# Design review: a nanobody against a Brevibacillus XRE-family regulator

The starting design is a 113-residue nanobody with no confidently modelled position on its target, a Brevibacillus transcriptional regulator with an XRE-family helix-turn-helix domain. Every structure and outcome here is a prediction, and none rests on a binding measurement.

Target sequence: MPNKFRQRRKELNLKLVDVARQAGISKEYLSQIESGTRGKKMNYTLLLRIAKALETTPDQLIEVEDKEVPKRTGGRYL

Starting nanobody: DVQLVESGGGLVQPGGSLRLSCAASESAFRGNAMAWYRQGPGEQRELVAVITSSGMTFYADSVKGRFTISRDNAKNMVYLLMSNLRPEDTAVYYCNRFRGEPWGQGTQVTVSS

The predicted pose of the binder on its target:
Amino acid sequence: MPNKFRQRRKELNLKLVDVARQAGISKEYLSQIESGTRGKKMNYTLLLRIAKALETTPDQLIEVEDKEVPKRTGGRYL
Amino acid sequence: DVQLVESGGGLVQPGGSLRLSCAASESAFRGNAMAWYRQGPGEQRELVAVITSSGMTFYADSVKGRFTISRDNAKNMVYLLMSNLRPEDTAVYYCNRFRGEPWGQGTQVTVSS
Repeated sequence: MPNKFRQRRKELNLKLVDVARQAGISKEYLSQIESGTRGKKMNYTLLLRIAKALETTPDQLIEVEDKEVPKRTGGRYL
Repeated sequence: DVQLVESGGGLVQPGGSLRLSCAASESAFRGNAMAWYRQGPGEQRELVAVITSSGMTFYADSVKGRFTISRDNAKNMVYLLMSNLRPEDTAVYYCNRFRGEPWGQGTQVTVSS
């Protein structure tokens, strides 16, 4: 499963190098974040910059999970 | 029911260390990103650290390099290891799921000589 950083970048058809430049990090570092091998300890400000480059919010990139089968009571909230 | 019980606070001198613990109900913990927040005297509650269910961590600038958030998924526990404490770290510390409510009672950390 690609993580939400990679998934969002691919949804926008953005190049890794361009997102990394906009976030102020190397493309190698962003690649490691996307693969889950790096970024295990990250400054929240960096998360904000990446979210801006990916045209989203930190909330959309962080796993706020209802475990893929969210319960609905007729209304819609996640 | 969401339940959160914070512990481990206390009085510590500048430069000292403390380890906070959070016992969370399964509904608060399972599959959720968990976070520590703090509220100092007369201040708004602020995010301190987040840990995702997969183990990614994020820290406020003010605590980066000094604090470490961790979780134990088997026990529904979240921890905050605080090192090199400063007087400005004095606050009530709360844990919760990221963007969650309600809040527990918190645990007081006081950094003073």

Residues are numbered sequentially along each chain, without an antibody numbering scheme. Mutations are always in the nanobody. Each variant is made from and compared with the current lead, initially the starting design.

Variant 1. S54G removes a hydroxyl and F58M replaces an aromatic ring with a flexible chain, both in CDR2, where no contacts can yet be assigned. The predicted effect is negative. The variant also lacks a reliable pose, so there is no structural explanation.

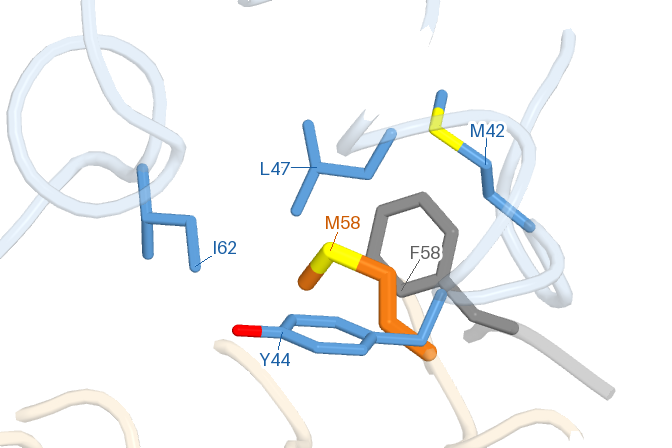
F58M near target M42, Y44, L47 and I62, with the old side chain gray, the new one orange and target residues blue. Here and below, any dashes link polar atoms that lie close in one sampled model; the text follows the consensus of the predictions, so the two can differ.

Variant 2. G31R adds a positive charge to CDR1, while S53I and F58Q change the polarity of CDR2. None of the old residues has a known partner. Together they have a negative predicted effect. Placement remains uncertain, and the starting design stays the current lead.

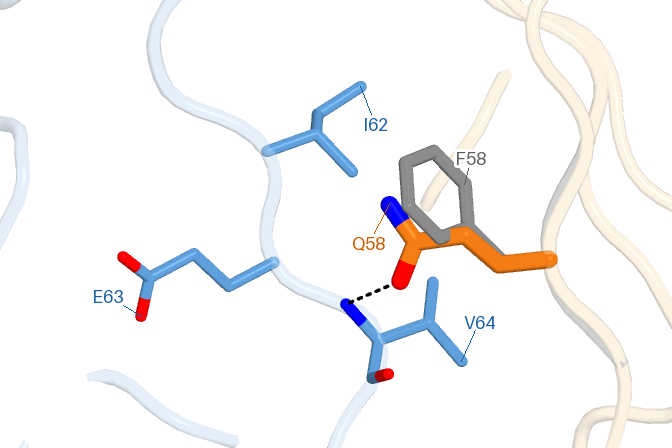
F58Q near target I62, E63 and V64, with the old binder laid onto the new pose.

Variant 3. S54D and M56W put an acid and a large aromatic ring into CDR2, again at positions without assignable contacts. The predicted effect is strongly positive, and this becomes the current lead. A defined pose appears: D54 hydrogen-bonds to the backbone of target M1 and, through its own backbone, to target K40. W56 lies against target M1, P2, K40 and M42. Its broad ring may anchor the loop, although the two mutations cannot be credited separately here.

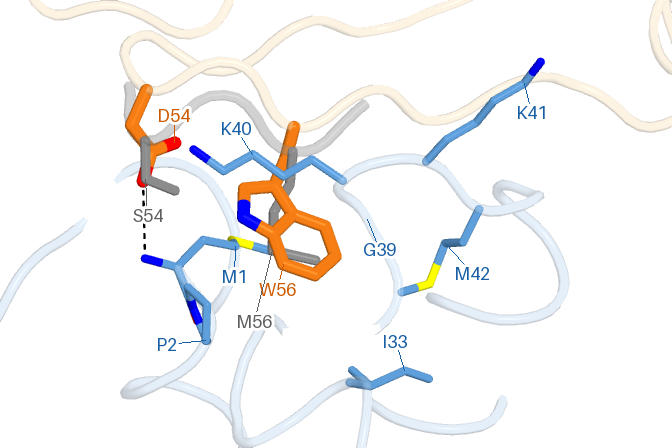
M56W and S54D with target M1, P2, K40 and M42.

Variant 4. A33V enlarges a CDR1 residue that grazes target I62, and W56M takes away the ring lying on target M1, P2, K40 and M42. In CDR3, R99S removes an arginine that forms a salt bridge with target D59, hydrogen-bonds to Y44 and rests against L78. The predicted effect is strongly negative. The pose becomes uncertain, plausibly because two separate attachment points go at once.

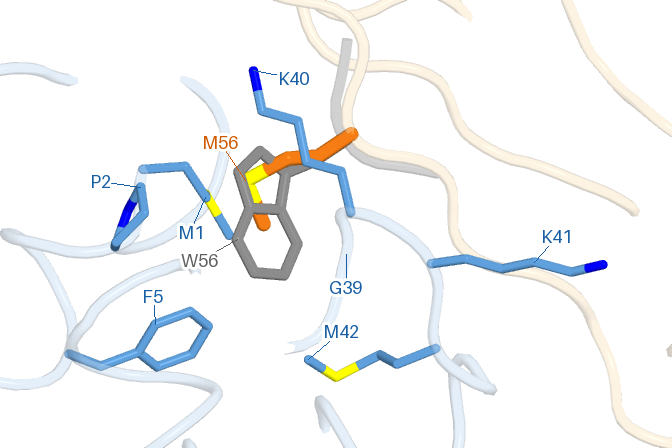
W56M near target M1, P2, K40 and M42, with the variant laid onto the earlier pose.

Variant 5. F58M, Y59M and R99Y come together. F58 sits among target M1, M42, Y44, L47 and I62, while Y59 leans on target K41 and pairs its backbone with M42 and Y44. R99 supplies the salt bridge. The combination is strongly negative in the prediction, with no dependable pose. Methionine can still make backbone bonds, so the lost rings and charge are likelier causes.

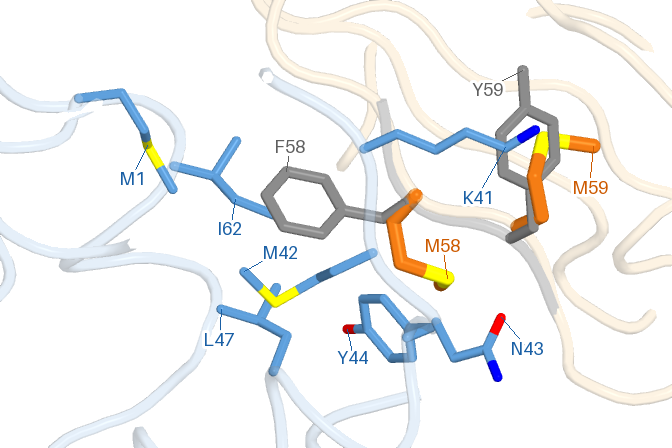
F58M and Y59M near target K41, M42, Y44 and I62, with the variant laid onto the earlier pose.

Variant 6. D54R reverses the charge beside target M1 and K40, W56M removes the neighbouring ring, and R99D reverses the charge facing target D59. A strongly negative predicted effect follows, and the model no longer settles on a placement. Like charges could repel at either site, but no single mutation can be blamed.

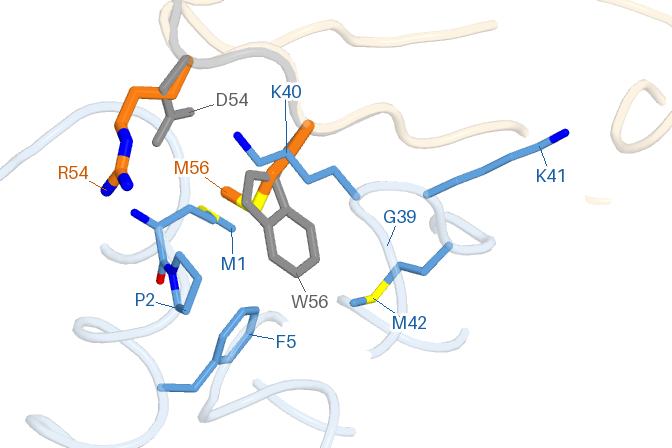
W56M and D54R near target M1, P2 and K40, with the variant laid onto the earlier pose.

Variant 7. T57G removes a CDR2 side chain that hydrogen-bonds to the backbone of target K40. The residue's own backbone also pairs with target K40 and M42. The predicted effect is positive, and the mutation is carried forward. G57 keeps the backbone pairing, and W56 now reaches target G36 and G39, while D54 loses its bond to K40. Glycine may give the strand enough freedom to seat the tryptophan better.

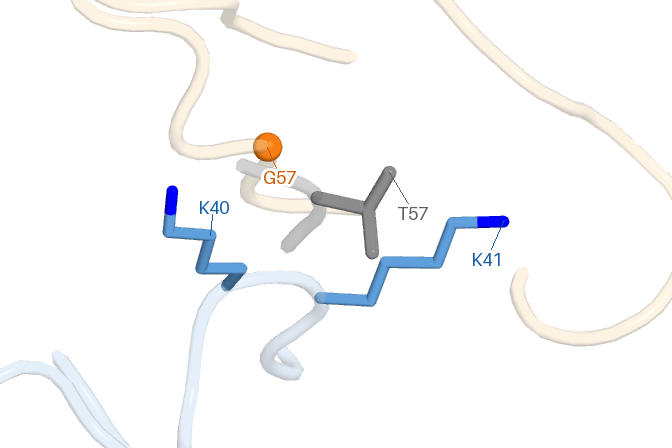
T57G beside target K40 and K41.

Variant 8. N32K and A33V in CDR1 accompany G55S in CDR2. All three old residues touch the target only lightly: N32 at E63, A33 at I62 and E63, and G55 at K40. The prediction shows a positive effect, so all three join the current lead. K32 has no steady partner, V33 and S55 remain marginal, and the nanobody's F98 loses contact with target D59. These contacts do not explain the gain.

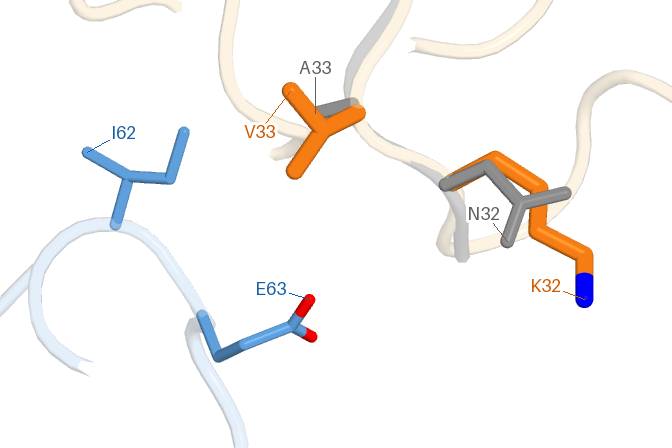
N32K and A33V near target I62 and E63, with the old binder laid onto the new pose.

Variant 9. R99G deletes the side chain that now packs and forms a salt bridge with target D59 and hydrogen-bonds to the backbone of target L78. On its own, it has a strongly negative predicted effect. G99 makes no lasting contact, the pose shifts, and the nanobody's T52 leaves target I62. A new salt bridge from K32 to target D66 does not compensate, suggesting that R99 helps position the whole nanobody.

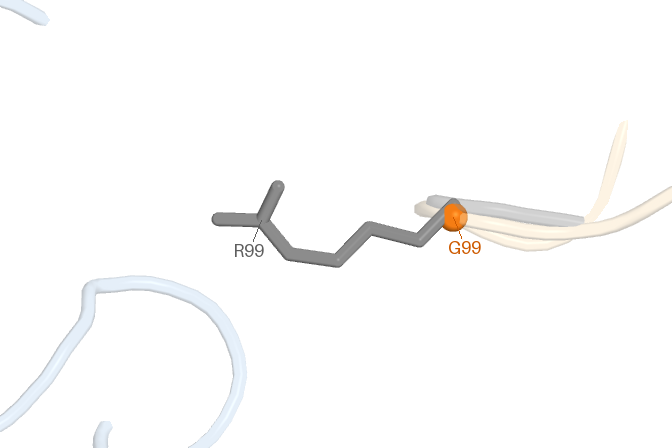
R99G, with the old binder laid onto the new pose and no target residue close enough to draw.

Variant 10. W56D puts an acid in place of the ring covering target M1, G36, R38, G39 and K40. F98M changes a CDR3 ring resting on target Y44 and I62, and R99I removes the charge paired with target D59. The predicted effect is strongly negative, and no clear pose survives. Any attraction between D56 and the target's R38 or K40 apparently cannot offset the combined losses.

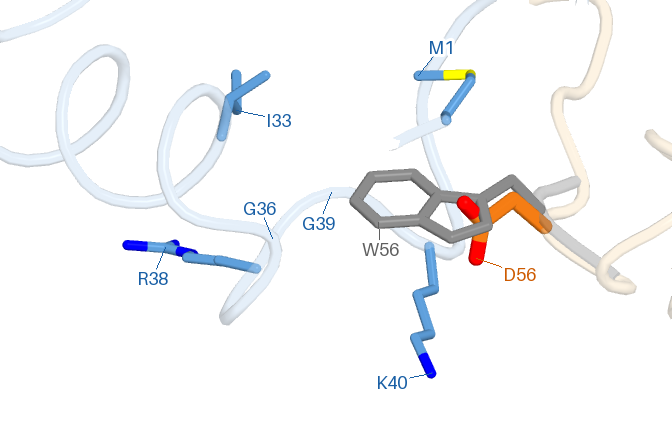
W56D near target M1, G36, R38, G39 and K40, with the variant laid onto the earlier pose.

Variant 11. F58Y adds a hydroxyl to the ring nestled among target M1, M42, Y44, L47 and I62. This has a negative predicted effect. Y58 keeps the other partners but loses M1 and gains no hydrogen bond to the target. The largely nonpolar site probably accommodates a polar tip poorly.

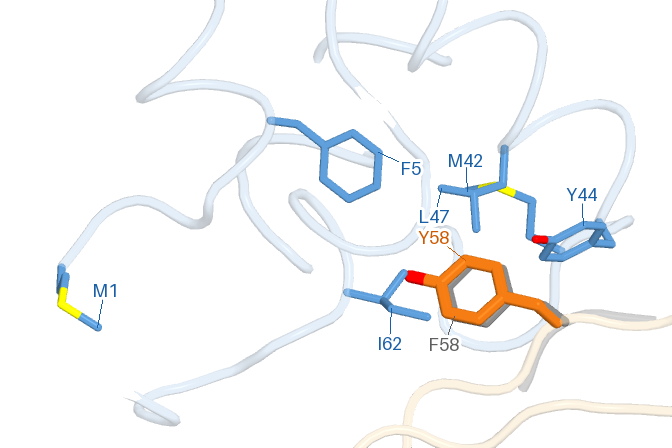
F58Y among target M1, M42, Y44, L47 and I62.

Variant 12. V33M lengthens a side chain that brushes target I62 and E63, and D54R replaces the acid bonded to the backbone of target M1. For the pair, the predicted effect is strongly negative, leaving the pose unresolved. Arginine cannot accept a hydrogen bond as aspartate does, but crowding by methionine is also possible.

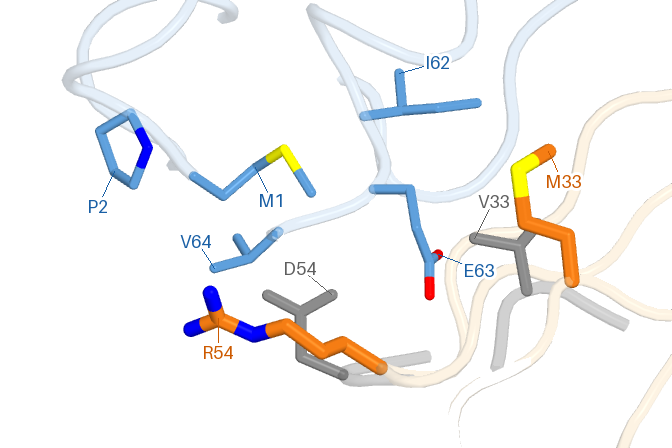
V33M and D54R with target M1, P2, I62 and E63.

Variant 13. S53K changes a CDR2 residue with no regular partner, F58A removes the ring from the target's nonpolar patch, and R99N shortens and neutralizes the partner of target D59. The predicted effect is strongly negative. No convincing placement remains, probably because of the losses at 58 and 99, so little can be learned about K53.

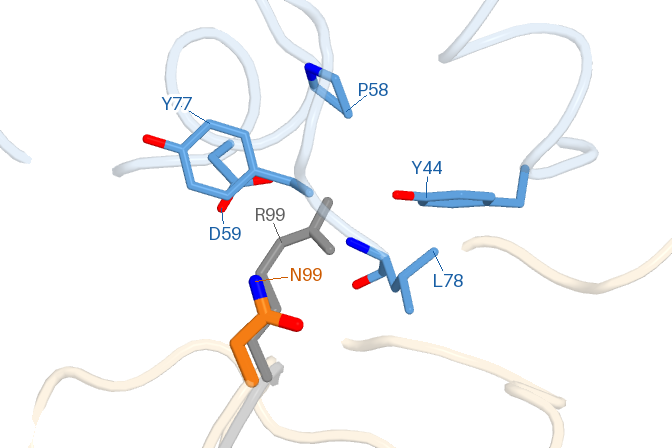
R99N near target Y44, D59 and L78, with the variant laid onto the earlier pose.

Variant 14. R99I alone substitutes a branched hydrocarbon for the arginine that engages target D59 and L78. Its predicted effect is strongly negative. I99 still packs against target D59, and V33 and F98 gain packing on target E63 and D59 respectively, but the salt bridge and hydrogen bond disappear. This site appears to need arginine's charged, hydrogen-bonding tip as well as bulk.

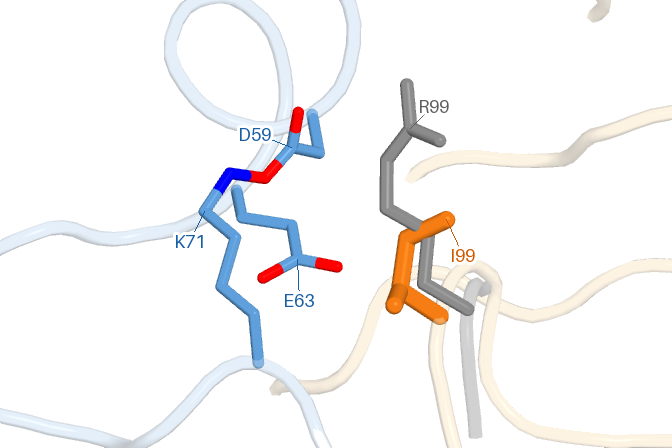
R99I near target D59, E63 and K71, with the old binder laid onto the new pose.

Variant 15. W56M restores the starting residue where tryptophan spans target M1, G36, R38, G39 and K40. The reversion has a strongly negative predicted effect. M56 only grazes target F5. This isolates the value of tryptophan in the current lead: a flat ring can probably cover the glycine-rich loop in a way that a narrow chain cannot.

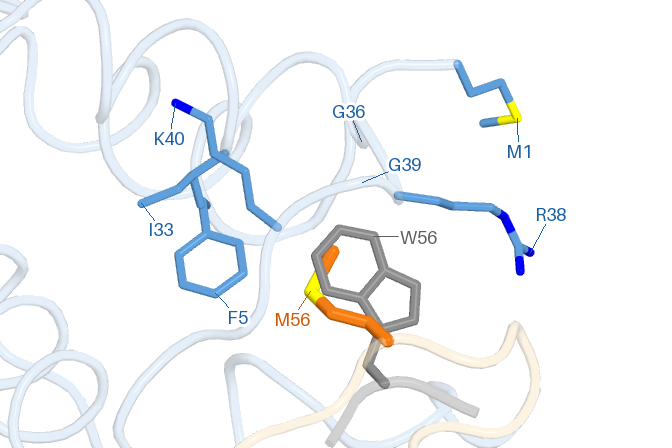
W56M with target M1, F5, G36, R38, G39 and K40.

Variant 16. F58A and R99N remove the ring beside target M42 and Y44 and the charge facing target D59. E101D shortens a CDR3 acid that has no consistent contact. The predicted effect is strongly negative, and the pose is again undetermined. The mutations shared with variant 13 are the likely cause.

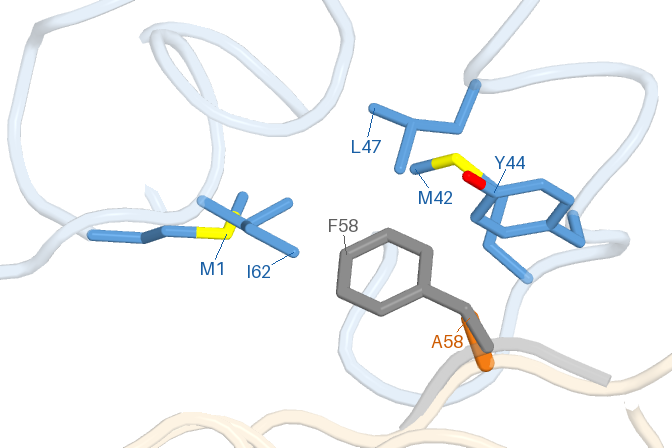
F58A near target M1, M42, Y44, L47 and I62, with the variant laid onto the earlier pose.

Variant 17. F58M is made alone, at the ring contacting target M1, M42, Y44, L47 and I62. The predicted effect is strongly negative, even though M58 touches the same residues. W56 trades target G39 for M42, D54 regains its backbone bond to target K40, and framework K64 loses target M42. The list of partners explains little, but a rigid ring may fill this site better than a flexible chain.

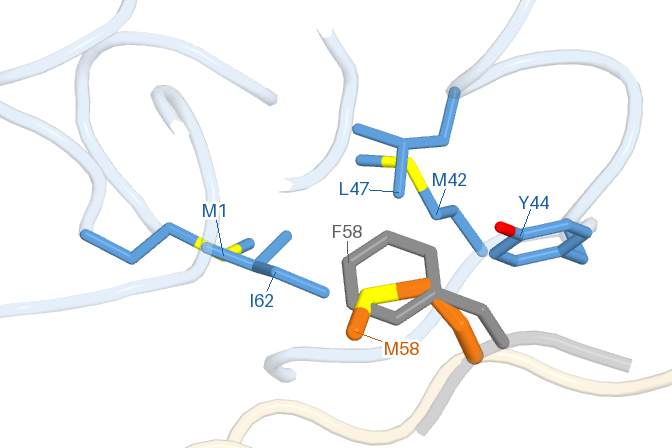
F58M among target M1, M42, Y44, L47 and I62.

Variant 18. V50M extends a CDR2 residue in slight contact with target Y44 and I62, while R99F puts an aromatic ring in place of the partner of target D59 and L78. Jointly, their predicted effect is strongly negative. M50 packs against target Y44 and I62, but F99 finds no stable partner, and T52 and K64 lose target I62 and M42 respectively. The missing arginine could account for the result, leaving V50M's own effect unknown.

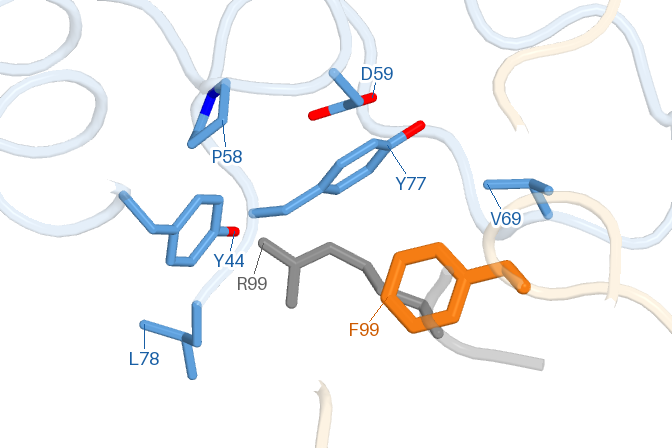
R99F near target Y44, P58, D59 and L78.

The best design overall is variant 8, which carries N32K, A33V, S54D, G55S, M56W and T57G. Its predicted improvement over the start is large, and its interface is modelled with moderate confidence.

Final nanobody: DVQLVESGGGLVQPGGSLRLSCAASESAFRGKVMAWYRQGPGEQRELVAVITSDSWGFYADSVKGRFTISRDNAKNMVYLLMSNLRPEDTAVYYCNRFRGEPWGQGTQVTVSS

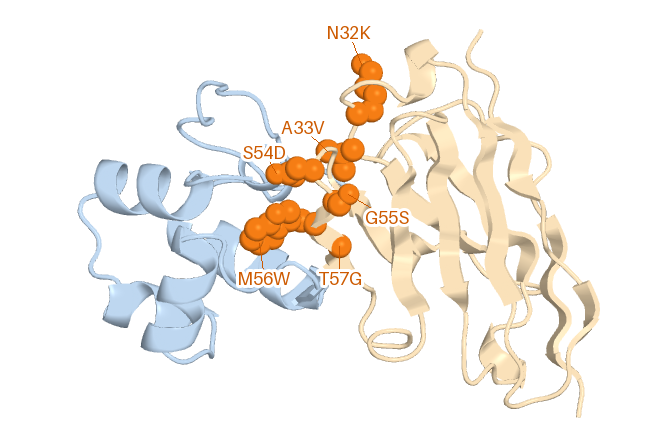
The final complex, with the target pale blue, the nanobody pale orange and side chains that differ from the start as orange spheres.

The predictions favor a binder that pairs its backbone with the target stretch from K40 to Y44, as the nanobody's G57 and Y59 do. Glycine is preferred to threonine at 57. The framework extends this surface, with L47 on target Y44, D61 on N43 and T45, K64 on M42 and N43, and T68 on K41, though none of these was varied.

Three side chains have the clearest support from single mutations. Position 56 favors tryptophan over target M1 and the G36 to K40 loop. Position 58 favors phenylalanine in the patch formed by target M1, M42, Y44, L47 and I62. Position 99 favors arginine, reaching target D59 and the backbone of L78. D54 and F98 also make modelled contacts, but they and Y59 were only changed in combinations.

The predictions argue against methionine at 56 or 58, a hydroxyl on the ring at 58, and removing the positive charge at 99. Extra packing elsewhere never makes up for losing that arginine in these variants.